Target: nuclear receptor domain-containing protein, from Vespinae (hornets and yellowjackets).

Target sequence: MGTGDRLLDILCGVCGDRSSGKHYGIYSCDGCSGFFKRSIHNHREYTCKAQGALKGRCPIDKTHRNQCRACRLAKCFKVKMNKEEEKVD

Starting design, a nanobody (VHH): QVQLQESGGGLVQPGGSLRLSCAASGDISRFNYMGWYRQSPGKQRELVATIYSGGPIFHVYSVKGRFTISRENAKNAWYLQMNSLKPEDTGVYYCHAVDRYGRESWGQGTQVTVSS

Co-folded model of the target and the binder:
Amino acid sequence: MGTGDRLLDILCGVCGDRSSGKHYGIYSCDGCSGFFKRSIHNHREYTCKAQGALKGRCPIDKTHRNQCRACRLAKCFKVKMNKEEEKVD
Amino acid sequence: QVQLQESGGGLVQPGGSLRLSCAASGDISRFNYMGWYRQSPGKQRELVATIYSGGPIFHVYSVKGRFTISRENAKNAWYLQMNSLKPEDTGVYYCHAVDRYGRESWGQGTQVTVSS
Repeated sequence: MGTGDRLLDILCGVCGDRSSGKHYGIYSCDGCSGFFKRSIHNHREYTCKAQGALKGRCPIDKTHRNQCRACRLAKCFKVKMNKEEEKVD
Repeated sequence: QVQLQESGGGLVQPGGSLRLSCAASGDISRFNYMGWYRQSPGKQRELVATIYSGGPIFHVYSVKGRFTISRENAKNAWYLQMNSLKPEDTGVYYCHAVDRYGRESWGQGTQVTVSS
């Protein structure tokens, strides 16, 4: 049983969860890659509900990535996810 | 480097509407995303709305249901339709775009003033 399975984790560039491989040009978890795919495919519109200094800057990590889909999508593009680079490797 | 030019700003009464346009000197289909920021007096520049490659849209809550971002690739332009304007929407509005390499382009800004 692979006790070494966690020794060389590659992290999701969006949220820092464990990566399942390269998706859309970056290492990402299944959650963030699926989120990006659905957002693009369905032309989703998201609203950031944060106020003050957090507007458009909500934290995106493993435990908070579902709290603001607008900022999750913004983070996907900030780390350069690109629909044209799906599963190149 | 692509040049961006805003138009459509002005003075308007509360409840009124304005349509901002951003004209790009190059092909906007090459941008990863494009959108609008604004800067109110005494405040930091803030994101208002973004349209991403592939079509998804981001809005801040304060403009939800009132502002609509759109684009016309054939005209190398994108727009911000601003309805139900409030005094707090007063500020300088900047168009902004980022290409796939992360290179940013900014417009010069257009003044929007909402005042009775």

Every structure and every effect on binding described here comes from computation; none has been measured in a laboratory. Residues are numbered sequentially along each chain shown.

## Trial 1: Y101V

The change replaces a tyrosine in CDR3 of the binder with valine. The design ranks better than the starting design, so it becomes the reference. Y101 makes only slight contact with K80 of the target, and V101 does much the same. The listed contacts therefore don't explain the gain. What they do show is that the large aromatic ring was doing little visible work at this edge of the interface.

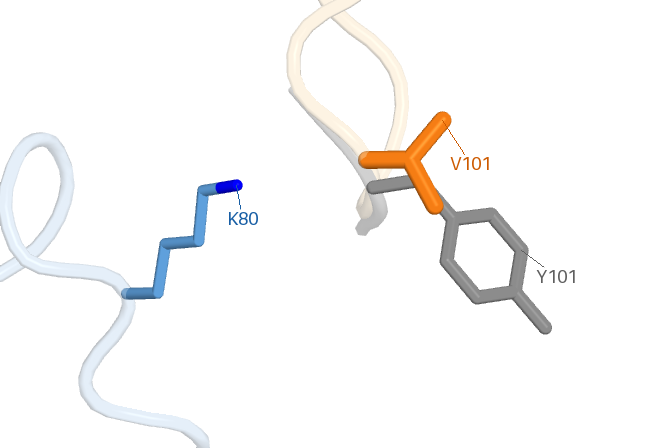
Y101V, with the old side chain in gray, the new one in orange and target residue K80 in blue. The close-ups each come from a single predicted structure, whose polar contacts are dashed; a bond that most other predictions lack is treated as absent in the text.

## Trial 2: H59D

This change puts aspartate at binder position 59, in CDR2. It is predicted to be strongly deleterious, and the reference stays as it is. In the reference, the backbone of H59 pairs with the backbones of target residues Y46 and C48, joining CDR2 to a target strand. With D59, the model gives no pose clear enough to read contacts from. A likely reason is that a negative charge is poorly suited to this place, with the target's own acidic E45 close by.

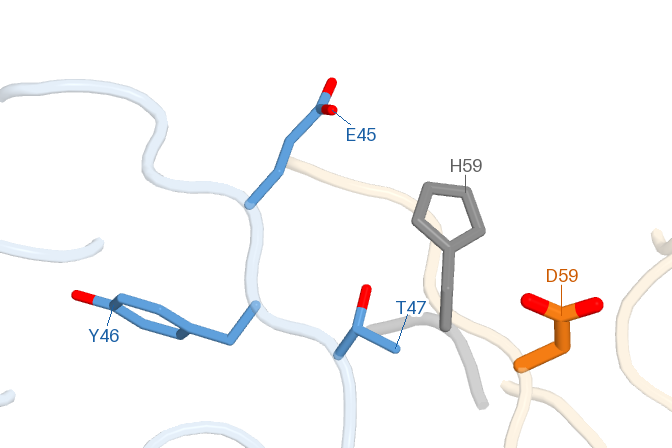
H59D, shown with target residues E45, Y46 and T47.

## Trial 3: G55L

Here the glycine at binder position 55, in CDR2, becomes leucine. The design is a far poorer predicted binder than the reference, which is kept. G55 has no side chain and only grazes H43 of the target. L55 brings a bulky greasy group to the same spot, and the predicted complex is no longer well defined. Lack of room for a side chain is a plausible cause, though a single variant can't establish it.

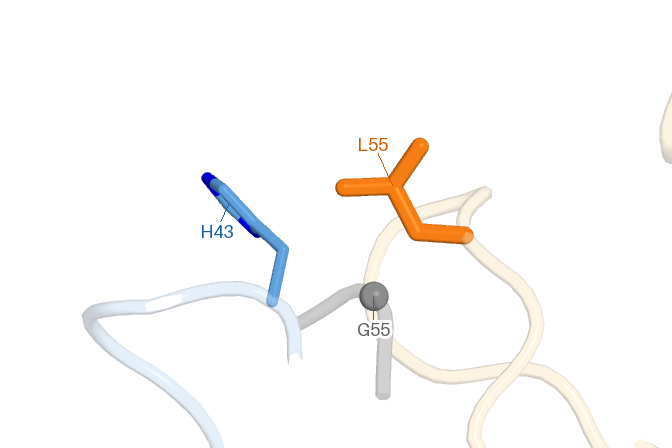
G55L, shown with target residue H43.

## Trial 4: Y33K

The change swaps a CDR1 tyrosine of the binder for lysine. It is computed to be highly unfavorable, and the reference doesn't move. Y33 lays its aromatic ring against F77, a target residue near the end of a helix. Lysine offers a flexible, positively charged chain instead, and no reliable placement results. The loss probably reflects the missing ring, since a charged group is a poor partner for phenylalanine's greasy surface.

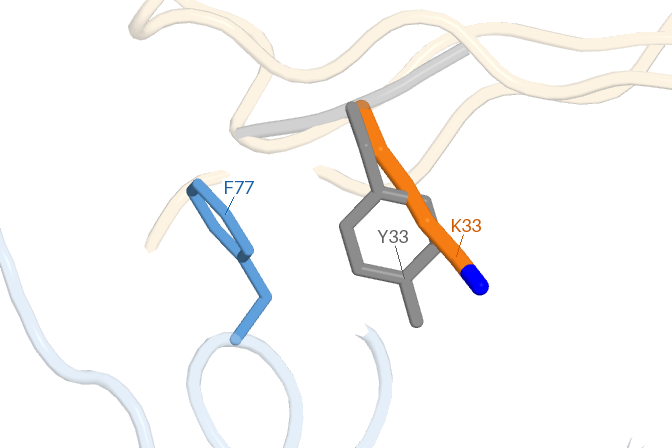
Y33K, with the variant laid onto the earlier design's pose and target residue F77 shown.

## Trial 5: R100H

Arginine 100, in CDR3 of the binder, becomes histidine. The design ranks worse than the reference, though not by the wide margins of the CDR changes before it, and it is set aside. R100 forms a salt bridge with the target's E84. Histidine is shorter and mostly uncharged at neutral pH, so it is less able to keep that pairing. This may account for the predicted loss, but the variant's pose is too uncertain to show what replaces the salt bridge.

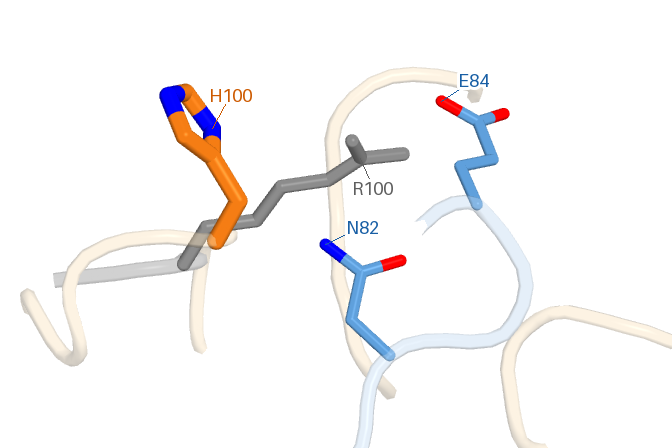
R100H, shown with target residues N82 and E84.

## Trial 6: V101D

This change returns to binder position 101 in CDR3, now trading valine for aspartate. It is predicted to be about neutral, so V101 stays in the reference. Both residues touch K80 of the target only lightly. Opposite charges might be expected to help here, yet no salt bridge appears in the model. The contact is probably too slight for the new charge to matter.

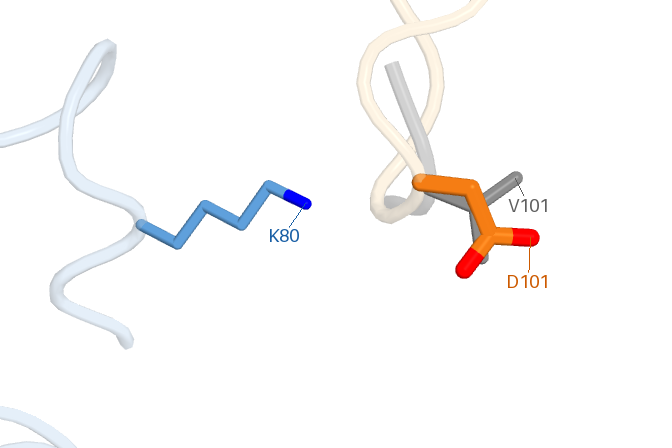
V101D, shown with target residue K80.

## Trial 7: H59V

Binder position 59 is changed again, this time from histidine to valine. The design is a better predicted binder, and it becomes the reference. The backbone pairing with Y46 and C48 of the target is kept, and the valine side chain now rests against T47. Nearby, the binder's P56 also gains contact with F77. A compact, uncharged side chain seems to suit this strand-to-strand pairing, which fits both this result and the poor showing of aspartate.

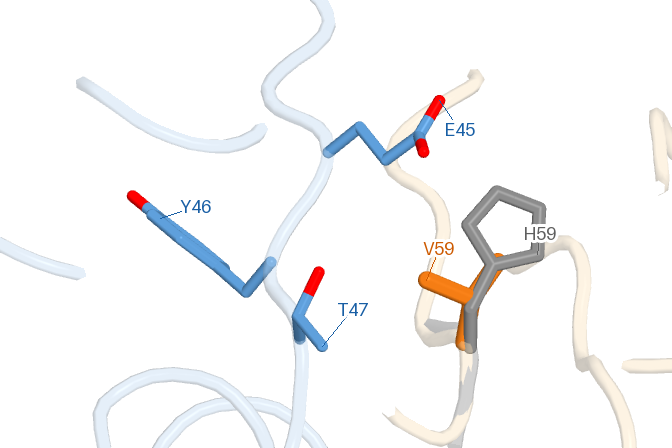
H59V, shown with target residues E45, Y46 and T47.

## Trial 8: G55T

The change gives binder position 55 a threonine in place of glycine. It is a large predicted loss, and the reference is unchanged. The glycine's light touch on H43 is replaced by a complex the model can't place with confidence. Threonine is much smaller than leucine and is polar, so greasiness alone can't be the problem at this position. Any side chain beyond glycine's hydrogen may be too much.

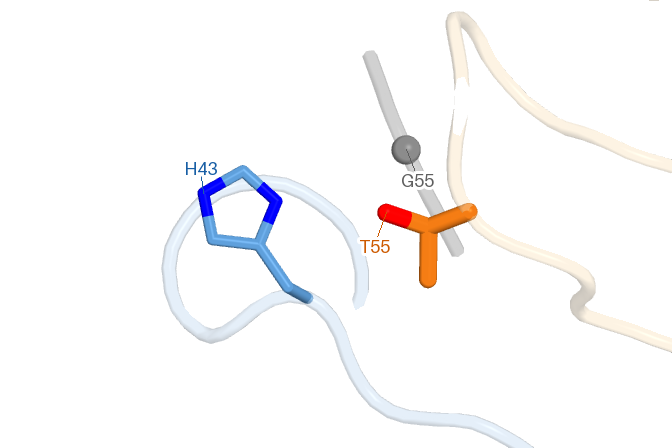
G55T, shown with target residue H43.

## Trial 9: F58L

Phenylalanine 58, in CDR2 of the binder, becomes leucine. The design ranks better than the reference and replaces it. F58 spreads over C48, G56, A70, C71 and A74 of the target, while L58 keeps only A70. Elsewhere, the binder's E46 adds close contact with K55, alongside the salt bridge it already makes in the starting design. Fewer contacts at the changed residue don't explain a better rank. Leucine may simply fit more easily among these small target residues, but that is a guess.

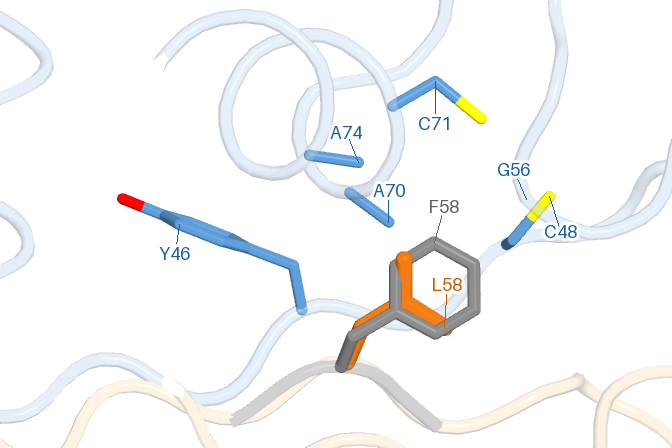
F58L, shown with target residues Y46, C48, G56, A70, C71 and A74.

## Trial 10: P56Y

This change replaces a CDR2 proline of the binder with tyrosine. It is computed to be very unfavorable, and the reference stands. P56 sits against S39, I40, L73 and F77 of the target, a mostly greasy patch formed by residues from its helices. Tyrosine could in principle bury more surface, but the model finds no dependable pose for it. Its larger ring probably doesn't fit where the compact proline does.

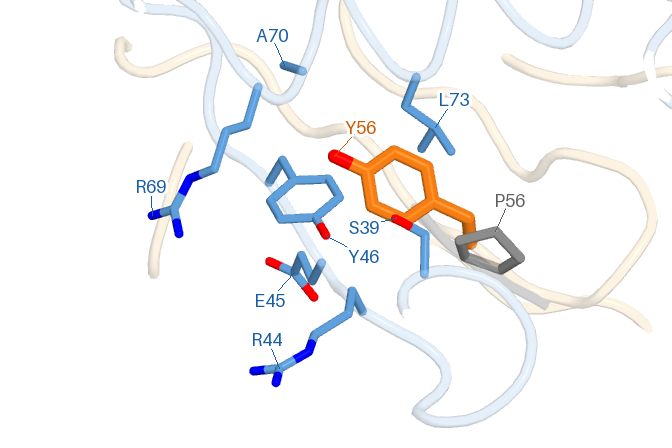
P56Y, with the variant laid onto the earlier design's pose and target residues S39, R44, E45, Y46, R69, A70 and L73 shown.

## Trial 11: G54Q

Glycine 54, in CDR2 of the binder, becomes glutamine. The design ranks worse than the reference, so the glycine is kept. In the reference, the backbone of G54 hydrogen-bonds to H43 of the target. Q54 loses that bond but reaches I40, F77, N82 and K83, with hydrogen bonds to N82 and to the backbone of K83. The change also leaves the binder's R38 near K55, where like charges repel. That repulsion and the lost H43 bond may outweigh the new contacts. More contacts, in any case, don't guarantee a better prediction.

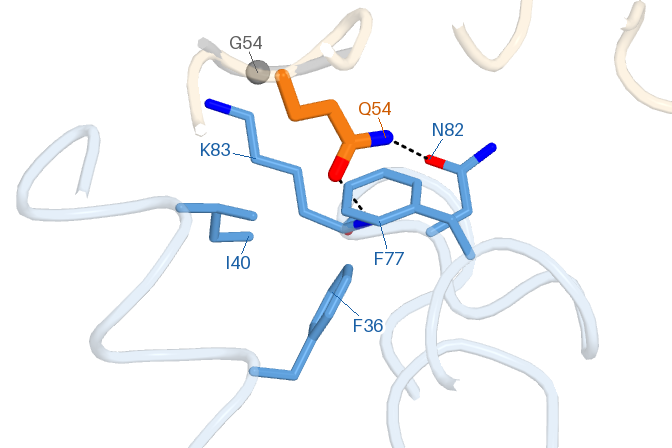
G54Q, shown with target residues F36, I40, F77, N82 and K83.

## Trial 12: G55D

Aspartate is placed at binder position 55. The design is predicted to be far worse than the reference, which doesn't change. G55 merely brushes H43, and a negative charge beside a histidine might look promising. The model instead gives no trustworthy arrangement. As with leucine and threonine, the simplest reading is that a side chain of any kind is unwelcome here.

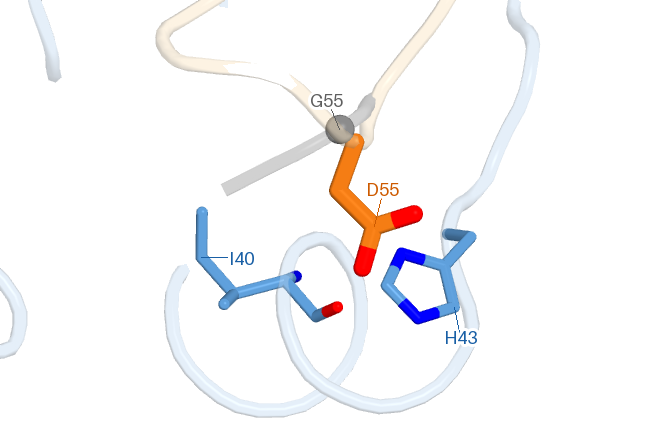
G55D, with the variant laid onto the earlier design's pose and target residues I40 and H43 shown.

## Trial 13: L58P

The change turns the leucine at binder position 58 into proline. It is predicted to be severely deleterious, and L58 remains in the reference. Leucine rests on A70 of the target, while its neighbors I57 and V59 pair with the target through their backbones. Proline makes the chain stiffer, which probably disturbs that paired stretch. No clear pose is available to confirm this.

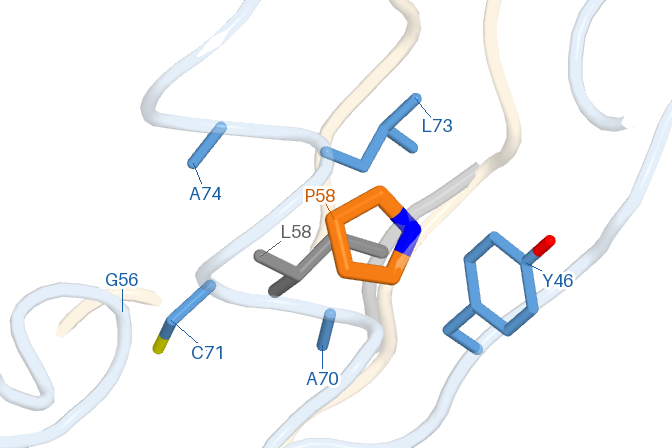
L58P, with the variant laid onto the earlier design's pose and target residues Y46, G56, A70, C71, L73 and A74 shown.

## Trial 14: G55Q

Glutamine now takes the place of glycine at binder position 55. The outcome is a large predicted loss against the reference, which is retained. The slight contact with H43 gives way to an unresolved complex. Glutamine is long, polar and uncharged, so neither charge nor greasiness is needed to upset this site. Added bulk remains the likeliest common factor.

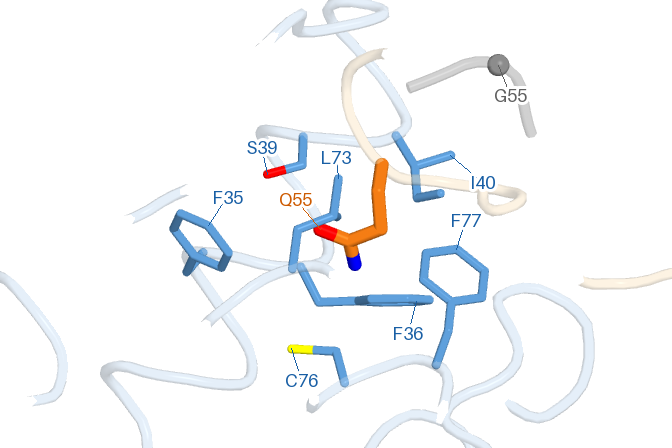
G55Q, with the variant laid onto the earlier design's pose and target residues F35, F36, S39, I40, L73, C76 and F77 shown.

## Trial 15: G102P

This change puts proline in place of the glycine at binder position 102, in CDR3. The design ranks level with the reference, so the glycine is kept. Both residues make only marginal contact with K80 of the target. With so little interface at stake, even a switch from the most flexible residue to the most rigid one leaves the prediction essentially where it was.

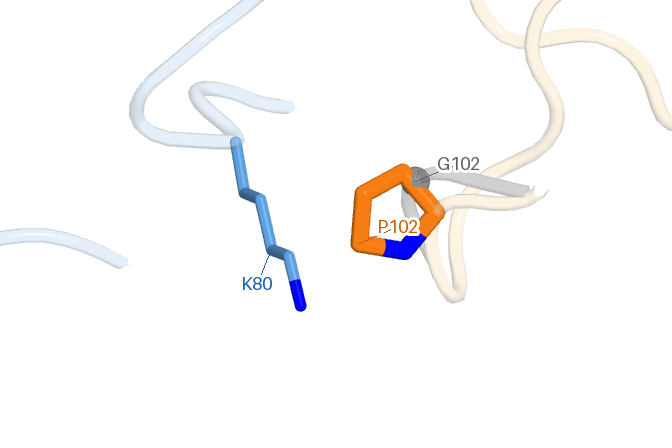
G102P, shown with target residue K80.

## Trial 16: I57L

Isoleucine 57, in CDR2 of the binder, becomes leucine. The design is a much poorer predicted binder, and the reference holds. The backbone of I57 pairs with those of R44 and Y46 of the target, while its side chain lies against E45. Leucine has the same size and greasiness, but its branch point is one carbon further out. That difference in shape may matter in a tightly paired strand, although it seems small for so large a loss, and the contacts don't settle the matter.

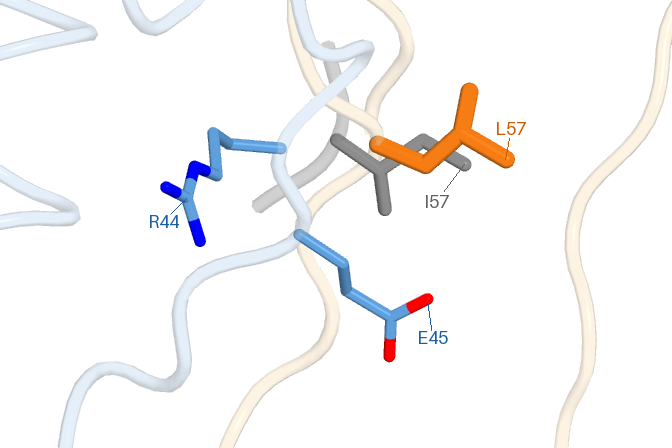
I57L, with the variant laid onto the earlier design's pose and target residues R44 and E45 shown.

## Trial 17: V101S

Serine replaces valine at binder position 101. It is predicted to make almost no difference, and V101 stays. In the current reference, the backbone of residue 101 hydrogen-bonds to K80 of the target, and serine keeps that bond. This probably explains why the side chain matters so little. The binder's R38 also comes near K55, a pairing of like charges, with no clear effect on the rank.

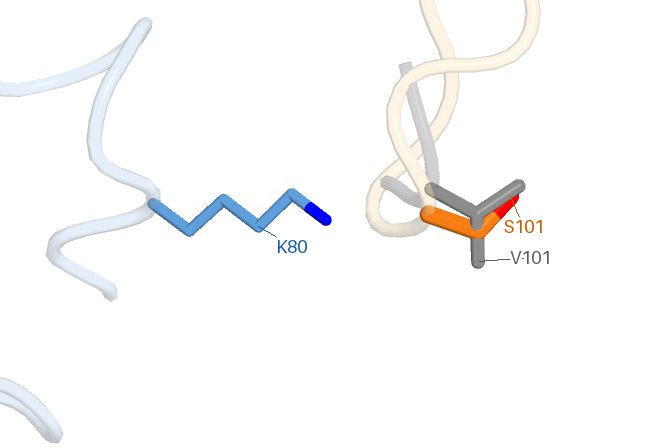
V101S, shown with target residue K80.

## Trial 18: Y52N

The change replaces tyrosine 52, in CDR2 of the binder, with asparagine. It is computed to be strongly unfavorable, and the reference is kept. Y52 covers L73, A74 and F77 on a target helix. Asparagine is small and polar, with no ring to cover that greasy surface, and the model no longer settles on a convincing pose. Loss of the aromatic contact is the likely cause.

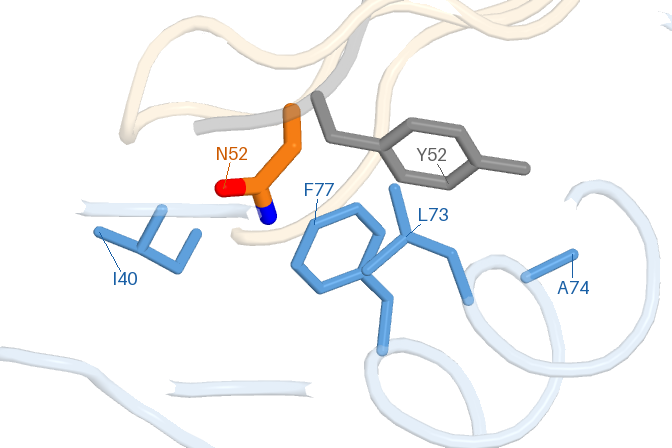
Y52N, shown with target residues I40, L73, A74 and F77.

## Trial 19: G55K

Lysine is introduced at binder position 55. The design ranks far worse than the reference, and G55 stays. The faint contact with H43 is lost along with any well-defined pose. Greasy, polar, acidic and now basic side chains all fail in the predictions at this position, which points to the space they take up rather than their chemistry.

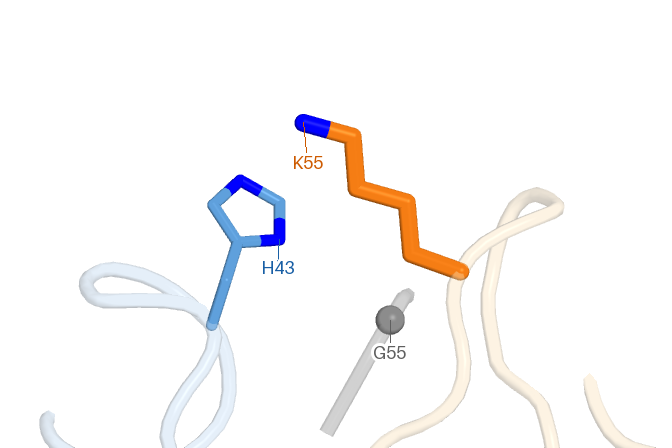
G55K, shown with target residue H43.

## The best design and what the target wants

The best design carries Y101V, H59V and F58L, and it is predicted to bind far better than the starting design.

Final sequence: QVQLQESGGGLVQPGGSLRLSCAASGDISRFNYMGWYRQSPGKQRELVATIYSGGPILVVYSVKGRFTISRENAKNAWYLQMNSLKPEDTGVYYCHAVDRVGRESWGQGTQVTVSS

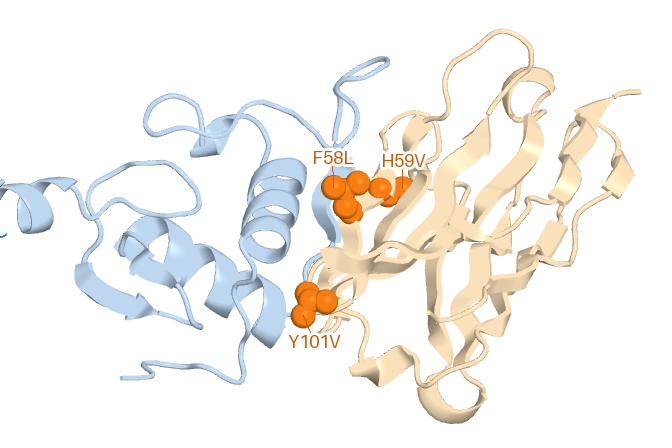
The whole final complex, with the target in pale blue, the binder in pale orange and the side chains that differ from the start as orange spheres.

The predictions favor a binder that lays CDR2 along the target strand holding E45 to C48 while covering the greasy helix surface around L73, A74 and F77.

On that helix surface, they favor aromatic rings at Y33 and Y52, and the compact proline at P56. Lysine at 33, asparagine at 52 and tyrosine at 56 all rank far worse.

Along the strand, I57 and V59 pair through their backbones. Valine is preferred to histidine at 59, and aspartate is best avoided there. Isoleucine is strongly preferred to leucine at 57, for reasons that remain unclear. At 58, leucine ranks above phenylalanine, and proline should be avoided.

The two glycines in CDR2 are worth keeping. G55 tolerates none of the five side chains tried, while at G54 the one replacement tried, glutamine, ranks worse despite making new contacts.

CDR3 appears more forgiving near K80. Valine beats tyrosine at 101, but aspartate and serine do about as well as valine, and proline at 102 changes little. R100 is the exception: histidine ranks worse there, perhaps because a salt bridge with E84 is weakened.

E46, which forms a salt bridge with K55, and Y61 and K64, which both contact T47, also belong to the predicted interface. None of the three was varied, so their importance is still open.